Side-chain chemistry of a minibinder against a YybH family protein

The site considered here, on a YybH family protein from Micrococcaceae, poses a problem of mixed chemistry. Its helical surface is made largely of leucine, alanine and glycine, and is bordered by aspartates and arginines. A binder must cover nonpolar ground without leaving the neighbouring polar groups stripped of water and unpaired.

The target sequence is: MDSFLNDGPGLVLGAYSATVDGKNLTDYTGLYAPDVHVYDAWGKFEYVGAEAWQAMAADWYGSLGTETVRLDFADVRVLAGEKVAMISTAATSTAFSADRGKLRSLTNRMTMGLELRGSRWLIVHEHSSLPIDMETGQGVFRS

The starting design, a minibinder of 80 residues, is: RDLGPLSPEERAEFRAGARAGAEAKDLEALEEVGRRYFERYNLSGNWFIDQLLEAESPEEIERLIDLFEAVLDYVRELNQ

Predicted complex (target, then binder):
């Protein structure tokens, strides 16, 4: 709970939700350190640097067209030291049509590494994943 | 796009509106807070609203309001 105080690393998770769901590219990418490293669940094996990750986010927002997304976090765990922290969560992404009809939903695991740089907690590493079914080689979604 | 931290008046109104809506479990009131302080600036308050609706004590409500007040300040300062 104290990790969710107004100057703790947990505020980055709230800002993550607010900026992603609002399609606010500038503020979303501002959550990340310039040297961030990302293992995303989709597409490329990794993204190195905020510029590469911002380009991915811009493409993603552009591909949504009139759809909107909502990002909800459950099972949030925070391990915080003085200048570094780790947050893990089950993140549920829900897509909606322009008239607010629910289209699709998925839940993946998300882990963030954070560093306090100056007066701001920034994401220095982000990892999103699905477990892989050993028999099929396919990702396993939580319903 | 060039926002600063919440002004004292904005802060007082945000906190009062969020508290009243959360205590009454008034979705429409909380959605108005979301429109006024989040959506107007291309942000979403949806997770905040859901957390407030699920809060079980006045102490939890105050902690959530403190958190999302800090989120607004943090995000609004990113554009400086």
């Amino acid at each position: 709970m104290d990790s969710f105080l107004n100057d703790g690393p947990g505020l980055v998770l709230g800002a993550y939700s607010a900026t992603v769901d609002g399609k606010n590219l500038t503020d979303y990418t501002g959550l990340y350190a310039p040297d961030v490293h990302v293992y995303d669940a989709w597409g490329k094996f990794e993204y190195v640097g905020a510029e590469a990750w911002q380009a991915m986010a811009a493409d993603w927002y552009g591909s949504l067209g009139t759809e909107t997304v909502r990002l909800d976090f459950a099972d949030v765990r925070v391990l915080a030291g003085e200048k570094v922290a780790m947050i893990s969560t089950a993140a549920t992404s829900t897509a909606f049509s322009a008239d607010r009809g629910k289209l699709r939903s998925l839940t993946n695991r998300m882990t963030m590494g954070l560093e306090l740089r100056g007066s701001r907690w920034l994401i220095v590493h982000e990892h999103s994943s699905l477990p892989i079914d050993m028999e099929t080689g396919q990702g396993v979604f939580r319903s | 796009r060039d926002l600063g931290p919440l002004s004292p008046e904005e802060r007082a109104e945000f906190r009062a509106g969020a508290r009243a809506g959360a205590e009454a479990k008034d979705l429409e009131a909380l959605e108005e807070v979301g429109r006024r302080y989040f959506e107007r600036y291309n942000l979403s308050g949806n997770w905040f609203i859901d957390q407030l609706l699920e809060a079980e004590s006045p102490e939890e409500i105050e902690r959530l309001i403190d958190l999302f007040e800090a989120v607004l300040d943090y995000v609004r300062e990113l554009n400086q």

All structures are computed, and every verdict on binding comes from a prediction of the interface, with nothing measured. The binder meets the target mainly through its third and fourth helices and the loop preceding the third. Edits always refer to the binder, and each mutant is compared with the working design, the best obtained up to that point.

Introduced into the starting design, p.Gln51Lys/p.Leu67Tyr is predicted to boost binding. Leu67, in the binder's fourth helix, lies against the target's Leu11; tyrosine instead covers target residues Leu5, Asn6 and Gly14 and hydrogen-bonds to the Gly14 backbone. A flat ring plausibly suits a surface where glycine leaves the main chain exposed. In the third helix, Gln51 has no lasting contact, whereas lysine forms a salt bridge with the target's Asp72, albeit near the like charge of its Arg70. This mutant cannot apportion the credit, and both edits enter the working design.

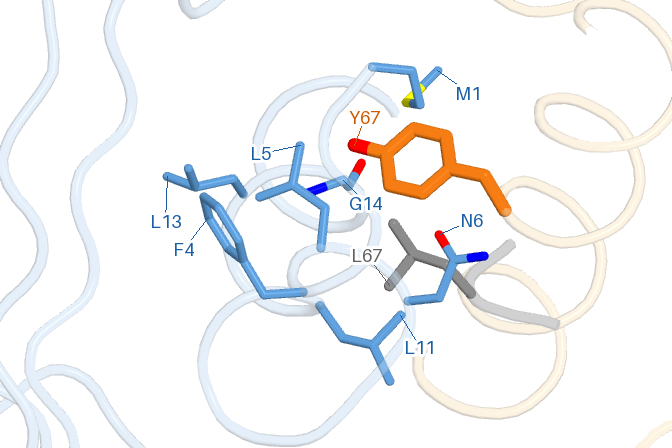
The p.Leu67Tyr edit near target Leu5, Asn6, Leu11 and Gly14, with the old side chain in gray, the new in orange and target residues in blue. In every panel, a dashed line is a polar contact in that particular model; only those that persist from model to model count as bonds in the text.

The p.Tyr67Ser/p.Asn79Glu mutant looks, in the prediction, like a far worse binder than the working design. Serine still reaches the target's Leu5 and hydrogen-bonds to its Asn6, but gives up Gly14. Near the binder's C terminus, Asn79 hydrogen-bonds to the target's Asp27, and glutamate replaces that bond with two neighbouring negative charges. Either lost coverage or repulsion could be responsible.

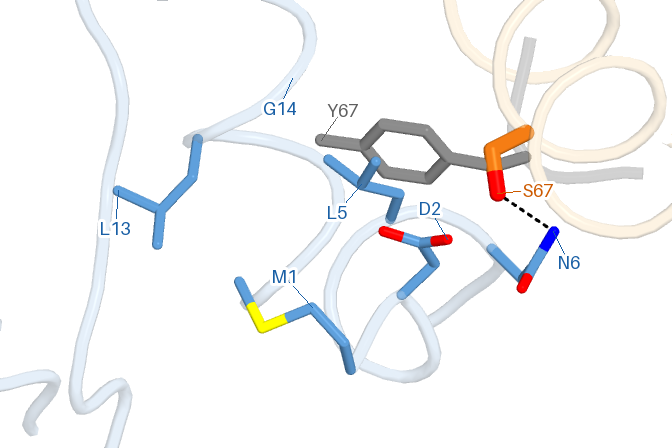
The p.Tyr67Ser edit beside target Leu5, Asn6 and Gly14.

Predicted binding after p.Ser44Lys/p.Leu78His deteriorates sharply. Ser44, in the binder's loop, sits against the target's Ala18 and Asp21 and makes a main-chain hydrogen bond with Ala18. Lysine loses these contacts and lies against target Gly22 and Thr68, while the binder's Asn42 parts from target Asn24. At the end of the fourth helix, histidine keeps the contact of Leu78 with the target's Arg120 and adds a hydrogen bond. Disturbance of the loop therefore seems the likelier cost.

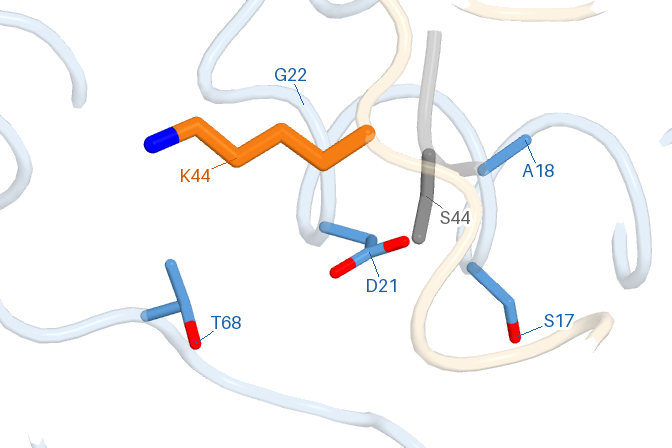
The p.Ser44Lys edit among target Ala18, Asp21, Gly22 and Thr68.

Swapped into the working design, p.Leu43Asn/p.Trp47His greatly impairs modelled binding. The loop residue Leu43 rests on the target's Thr19, whereas asparagine hydrogen-bonds to the backbone of its Ala18. Trp47, in the third helix, covers target Gly14, Ser17 and Ala18; the smaller histidine turns to target Asp21, Arg70 and Asp72. The loop also loses hydrogen bonds from binder residues 42 and 44. The new polar contacts apparently do not repay what is lost, perhaps because water already satisfies such groups.

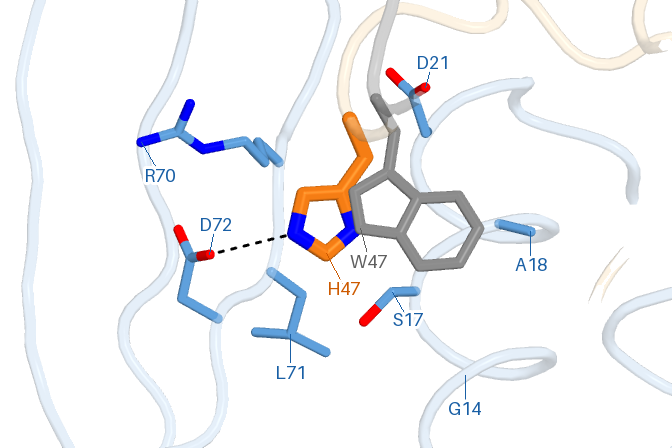
The p.Trp47His edit with target Gly14, Ser17, Ala18, Asp21, Arg70 and Asp72.

The p.Asn42Gly mutant is predicted to be a worse binder than the working design. Glycine preserves this loop position's backbone hydrogen bond to the target's Asn24 but no longer packs against it. The binder's Leu78 also leaves the target's Arg120, so the cost need not be local.

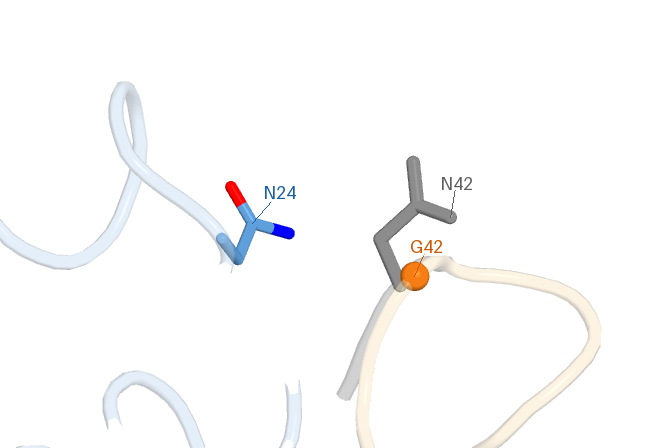
The p.Asn42Gly edit next to target Asn24.

Computed binding after p.Asp50Asn/p.Tyr67Glu deteriorates. Asp50, in the third helix, forms a salt bridge with the target's Arg70, which neutral asparagine only grazes. Glutamate at binder position 67 scarcely reaches the target's Gly14, and a carboxylate is a poor chemical match for the largely nonpolar patch that tyrosine covers. The two losses cannot be separated here.

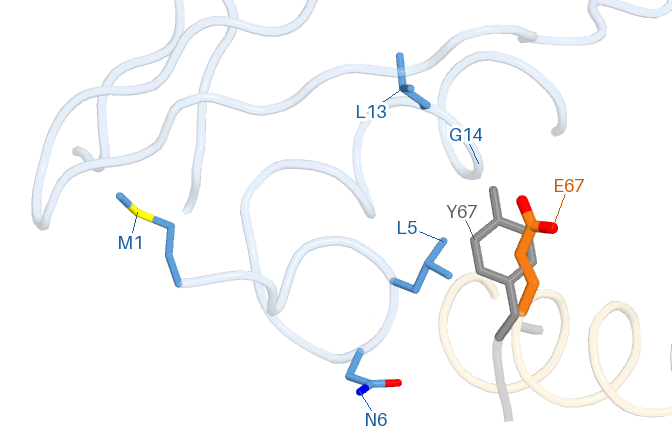
The p.Tyr67Glu edit near target Leu5, Asn6 and Gly14.

Placed in the working design, p.Ala70Phe/p.Asn79Gln is expected to impair binding severely. The binder's Ala70, in the fourth helix, lies against the target's Leu11, and its Asn79 bonds to the target's Asp27. The mutant cannot be placed on the target with confidence, so its new contacts are unknown. A phenyl ring may not fit where a methyl group does, although the longer amide could also contribute.

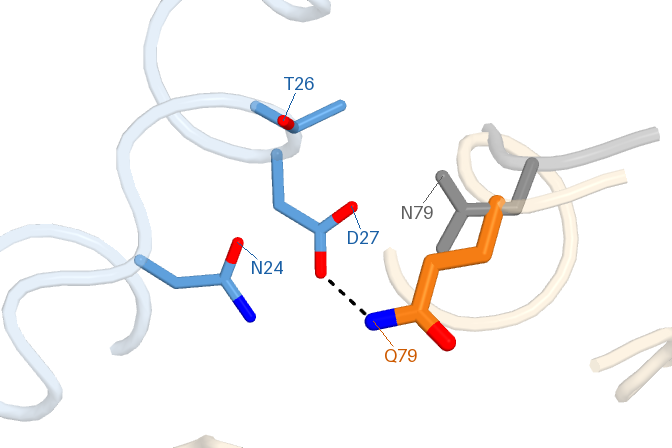
The p.Asn79Gln edit with target Asn24, Thr26 and Asp27.

The p.Ser44Ala/p.Glu77Trp mutant looks like a worse binder in the model. Alanine stays against the target's Asp21, but the loop's main-chain bond to target Ala18 disappears, as it does with lysine. Glu77, in the fourth helix, only brushes the target's Arg120; tryptophan lies against both that residue and Ser119, while the binder's Tyr74 loses its hydrogen bond to the backbone of target Trp121. Added surface at the rim seems insufficient to offset these losses.

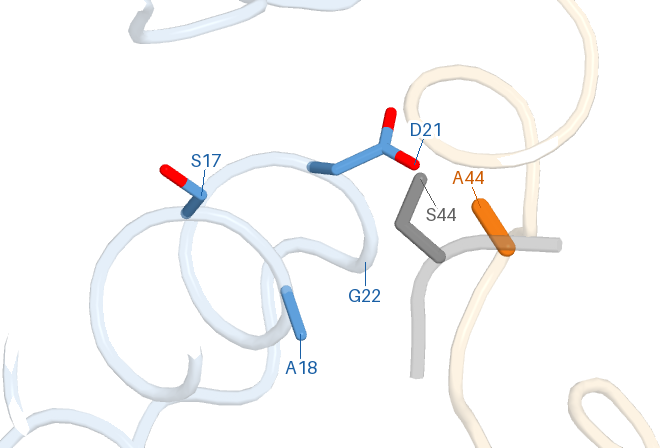
The p.Ser44Ala edit beside target Ser17, Ala18, Asp21 and Gly22.

Predicted binding after p.Ala70Gly improves greatly. Removing the methyl group nearly abolishes this position's contact with the target's Leu11, so the local contact does not explain the gain. Elsewhere, the binder's Trp47 exchanges target Ala18 for Phe4, its Asn46 hydrogen-bonds to target Asp21, and its Tyr67 now spans target Phe4, Leu5, Gly10, Leu11 and Gly14, bonding to both glycine backbones. The binder's Lys51 loses its salt bridge. Although glycine usually destabilizes a helix, here it may let the fourth helix settle more favorably on the target, a reading consistent with the phenylalanine mutant. The edit joins the working design.

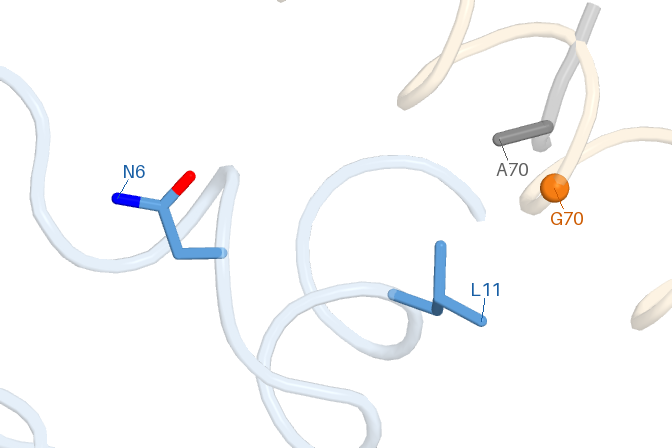
The p.Ala70Gly edit near target Asn6 and Leu11.

Swapped into this working design, p.Leu78Gln/p.Asn79Leu impairs predicted binding. Leu78 now rests on the target's Asp27, Gly30 and Leu31, and Asn79 hydrogen-bonds to target Asp27 and the Thr26 backbone. Glutamine finds no stable partner, and leucine, whose side chain cannot form hydrogen bonds, merely skims the target's Arg120. Exchanging the nonpolar and polar roles appears to release this end of the binder.

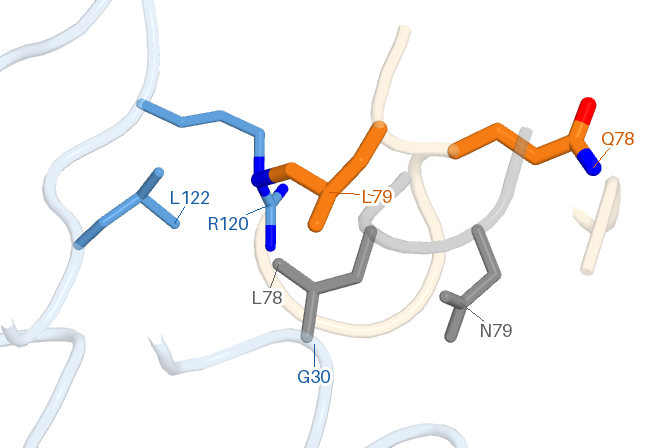
The p.Leu78Gln/p.Asn79Leu edits near target Gly30, Arg120 and Leu122, with the old binder superposed on the new pose.

The p.Asn42Gly mutant, now made alongside Gly70, is predicted to bind neither better nor worse than the working design. Again the backbone bond to the target's Asn24 survives while the packing goes. The same local change is thus costly in one background and neutral in another, which suggests that this side chain's value depends on the surrounding interface. Asn42 is retained.

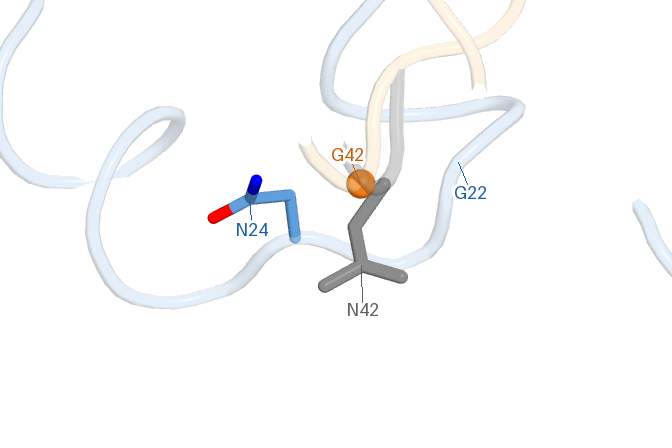
The p.Asn42Gly edit with target Gly22 and Asn24.

Modelled binding after p.Tyr67Gln/p.Val71Thr deteriorates markedly. Glutamine keeps only a glancing contact with the target's Gly14 and neither backbone hydrogen bond. One helical turn along, Val71 covers target Leu11, Gly14 and Ala15, whereas threonine retains Gly14 alone. Threonine has nearly the shape of valine, but its hydroxyl is probably ill suited to this hydrocarbon surface; its share of the loss is unresolved.

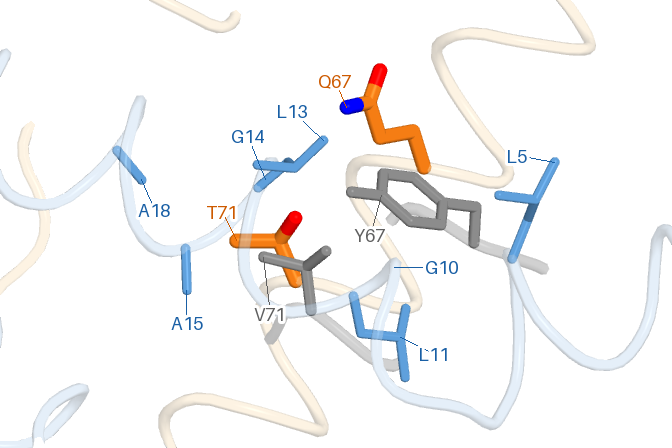
The p.Tyr67Gln/p.Val71Thr edits over target Gly10, Leu11, Gly14 and Ala15.

Introduced into the working design, p.Leu43Gln strongly impairs computed binding. Leucine packs on the target's Ala18 and Thr19. Glutamine keeps Ala18 and adds hydrogen bonds to target Asp27 and the Thr19 backbone, but the binder's Tyr41, Val71 and Val75 lose contacts with target Asn24, Ala15 and Asp27, respectively. Satisfying the amide may displace its neighbours. Together with the asparagine mutant, this single edit argues for a nonpolar residue here.

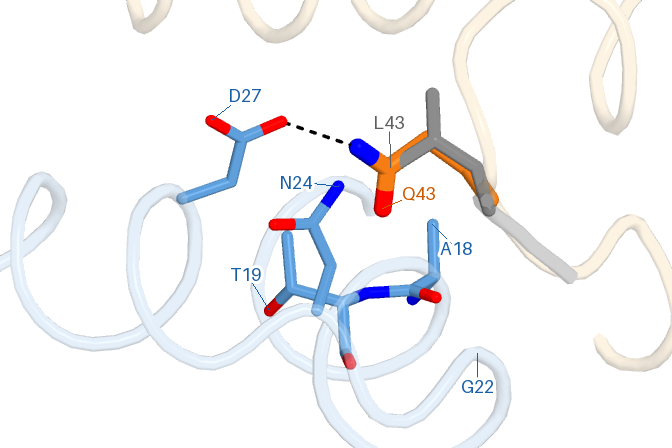
The p.Leu43Gln edit among target Ala18, Thr19 and Asp27.

The p.Tyr67Leu mutant, which restores the starting residue, looks like a far worse binder in the prediction. Leucine touches only the target's Asn6, forfeiting the ring's broad coverage and both backbone bonds, and the binder's Trp47 leaves target Leu13 and Phe73. The salt bridge from binder Lys51 to target Asp72 returns without rescuing the mutant. Tyrosine therefore matters in its own right in this background, and hydrophobicity alone seems insufficient.

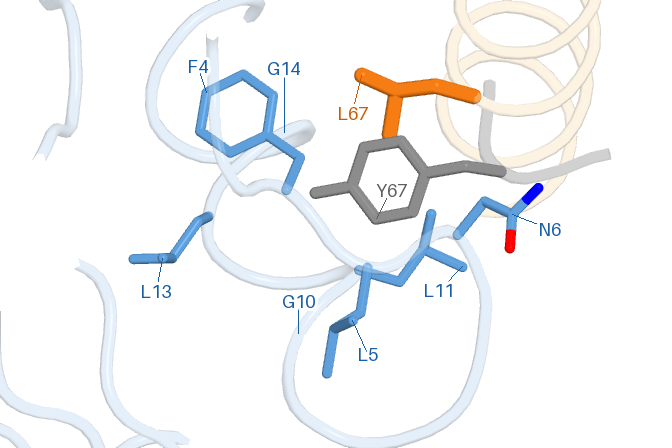
The p.Tyr67Leu edit near target Phe4, Leu5, Asn6, Gly10, Leu11 and Gly14.

Predicted binding after p.Val71Phe/p.Val75Ala deteriorates severely. These valines occupy successive turns of the fourth helix and share the target's Ala15, with Val75 also touching target Asp27. No reliable bound arrangement emerges for the mutant. Crowding at binder position 71 and a gap at 75 are both plausible, but there are no contacts by which to judge.

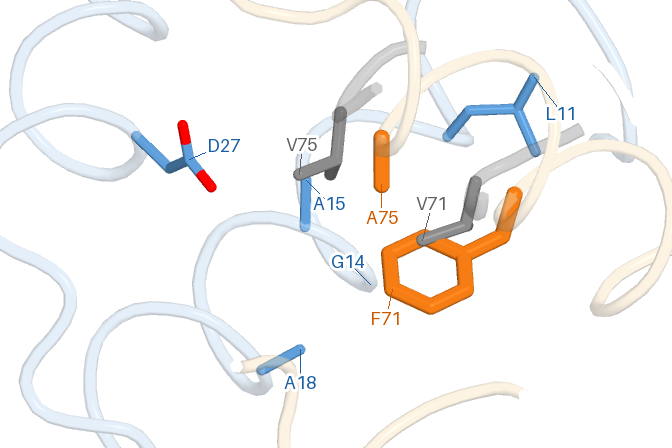
The p.Val71Phe/p.Val75Ala edits with target Leu11, Gly14, Ala15 and Asp27.

Swapped into the working design, p.Trp47Thr/p.Leu78Arg is predicted to weaken binding greatly. The indole of Trp47 spans the target's Phe4, Leu13, Gly14, Ser17 and Phe73, whereas threonine makes only marginal contacts. Arginine at binder position 78 gains a salt bridge with target Asp27, but leaves target Leu31 and approaches the positive Arg120. As with histidine, shrinking residue 47 probably uncovers valuable surface, though neither mutant isolates the effect.

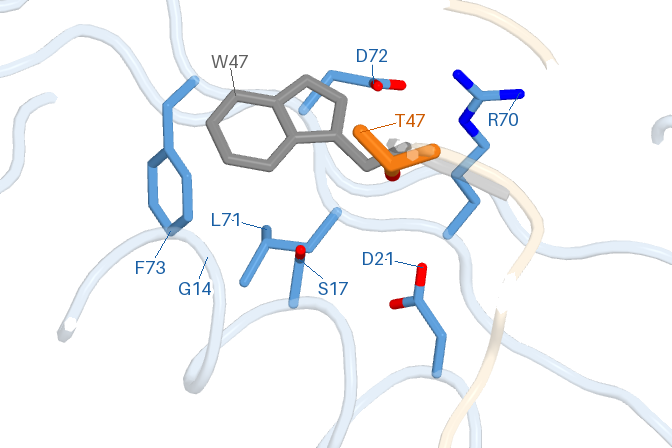
The p.Trp47Thr edit beside target Gly14, Ser17, Asp21, Arg70 and Phe73.

The p.Tyr67Gln mutant, with Val71 left intact, is predicted to be a far worse binder than the working design. Glutamine only brushes the target's Leu5, Asn6, Leu11 and Gly14, and the binder's Trp47 loses target Phe4 and Leu13. This edit thus suffices for a large loss without the threonine. A flexible amide apparently cannot replace a rigid ring, which may also help to seat the tryptophan.

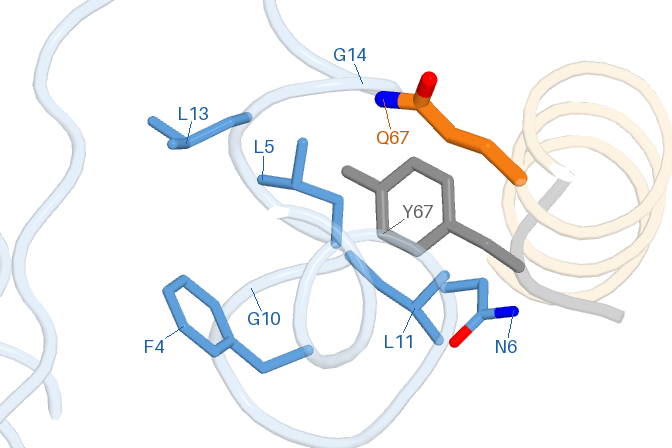
The p.Tyr67Gln edit near target Phe4, Leu5, Asn6, Leu11 and Gly14.

The best design overall carries p.Gln51Lys/p.Leu67Tyr/p.Ala70Gly. Its interface is modelled with confidence, and it is predicted to bind far better than the starting design.

Its sequence is: RDLGPLSPEERAEFRAGARAGAEAKDLEALEEVGRRYFERYNLSGNWFIDKLLEAESPEEIERLIDYFEGVLDYVRELNQ

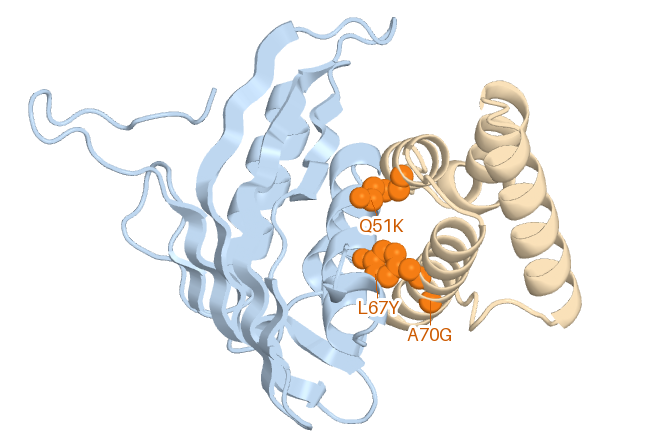
The final complex, with the target in pale blue, the binder in pale orange and the side chains that differ from the start as orange spheres.

The predictions favor a binder that covers the target's surface around Gly14 with two aromatic residues. Tyrosine at binder position 67, combining broad packing with hydrogen bonds to exposed backbone, has the firmest support, and tryptophan at 47 is supported by paired edits. Single edits also favor glycine at 70 and leucine over glutamine at 43. More tentatively, the fourth helix is best served by valines at 71 and 75, the unvaried Tyr74 and leucine at 78. At the border, the favored binder residues are Ser44 against target Ala18 and Asp21, Asp50 opposite target Arg70, and Asn79 bonded to target Asp27. The binder's Asn42 side chain is dispensable in the final background, and Lys51 has no demonstrated benefit of its own. The predictions discourage smaller replacements for either aromatic residue, bulk at binder positions 70 and 71, a negative charge beside target Asp27, and the exchange of nonpolar packing for additional polar contacts.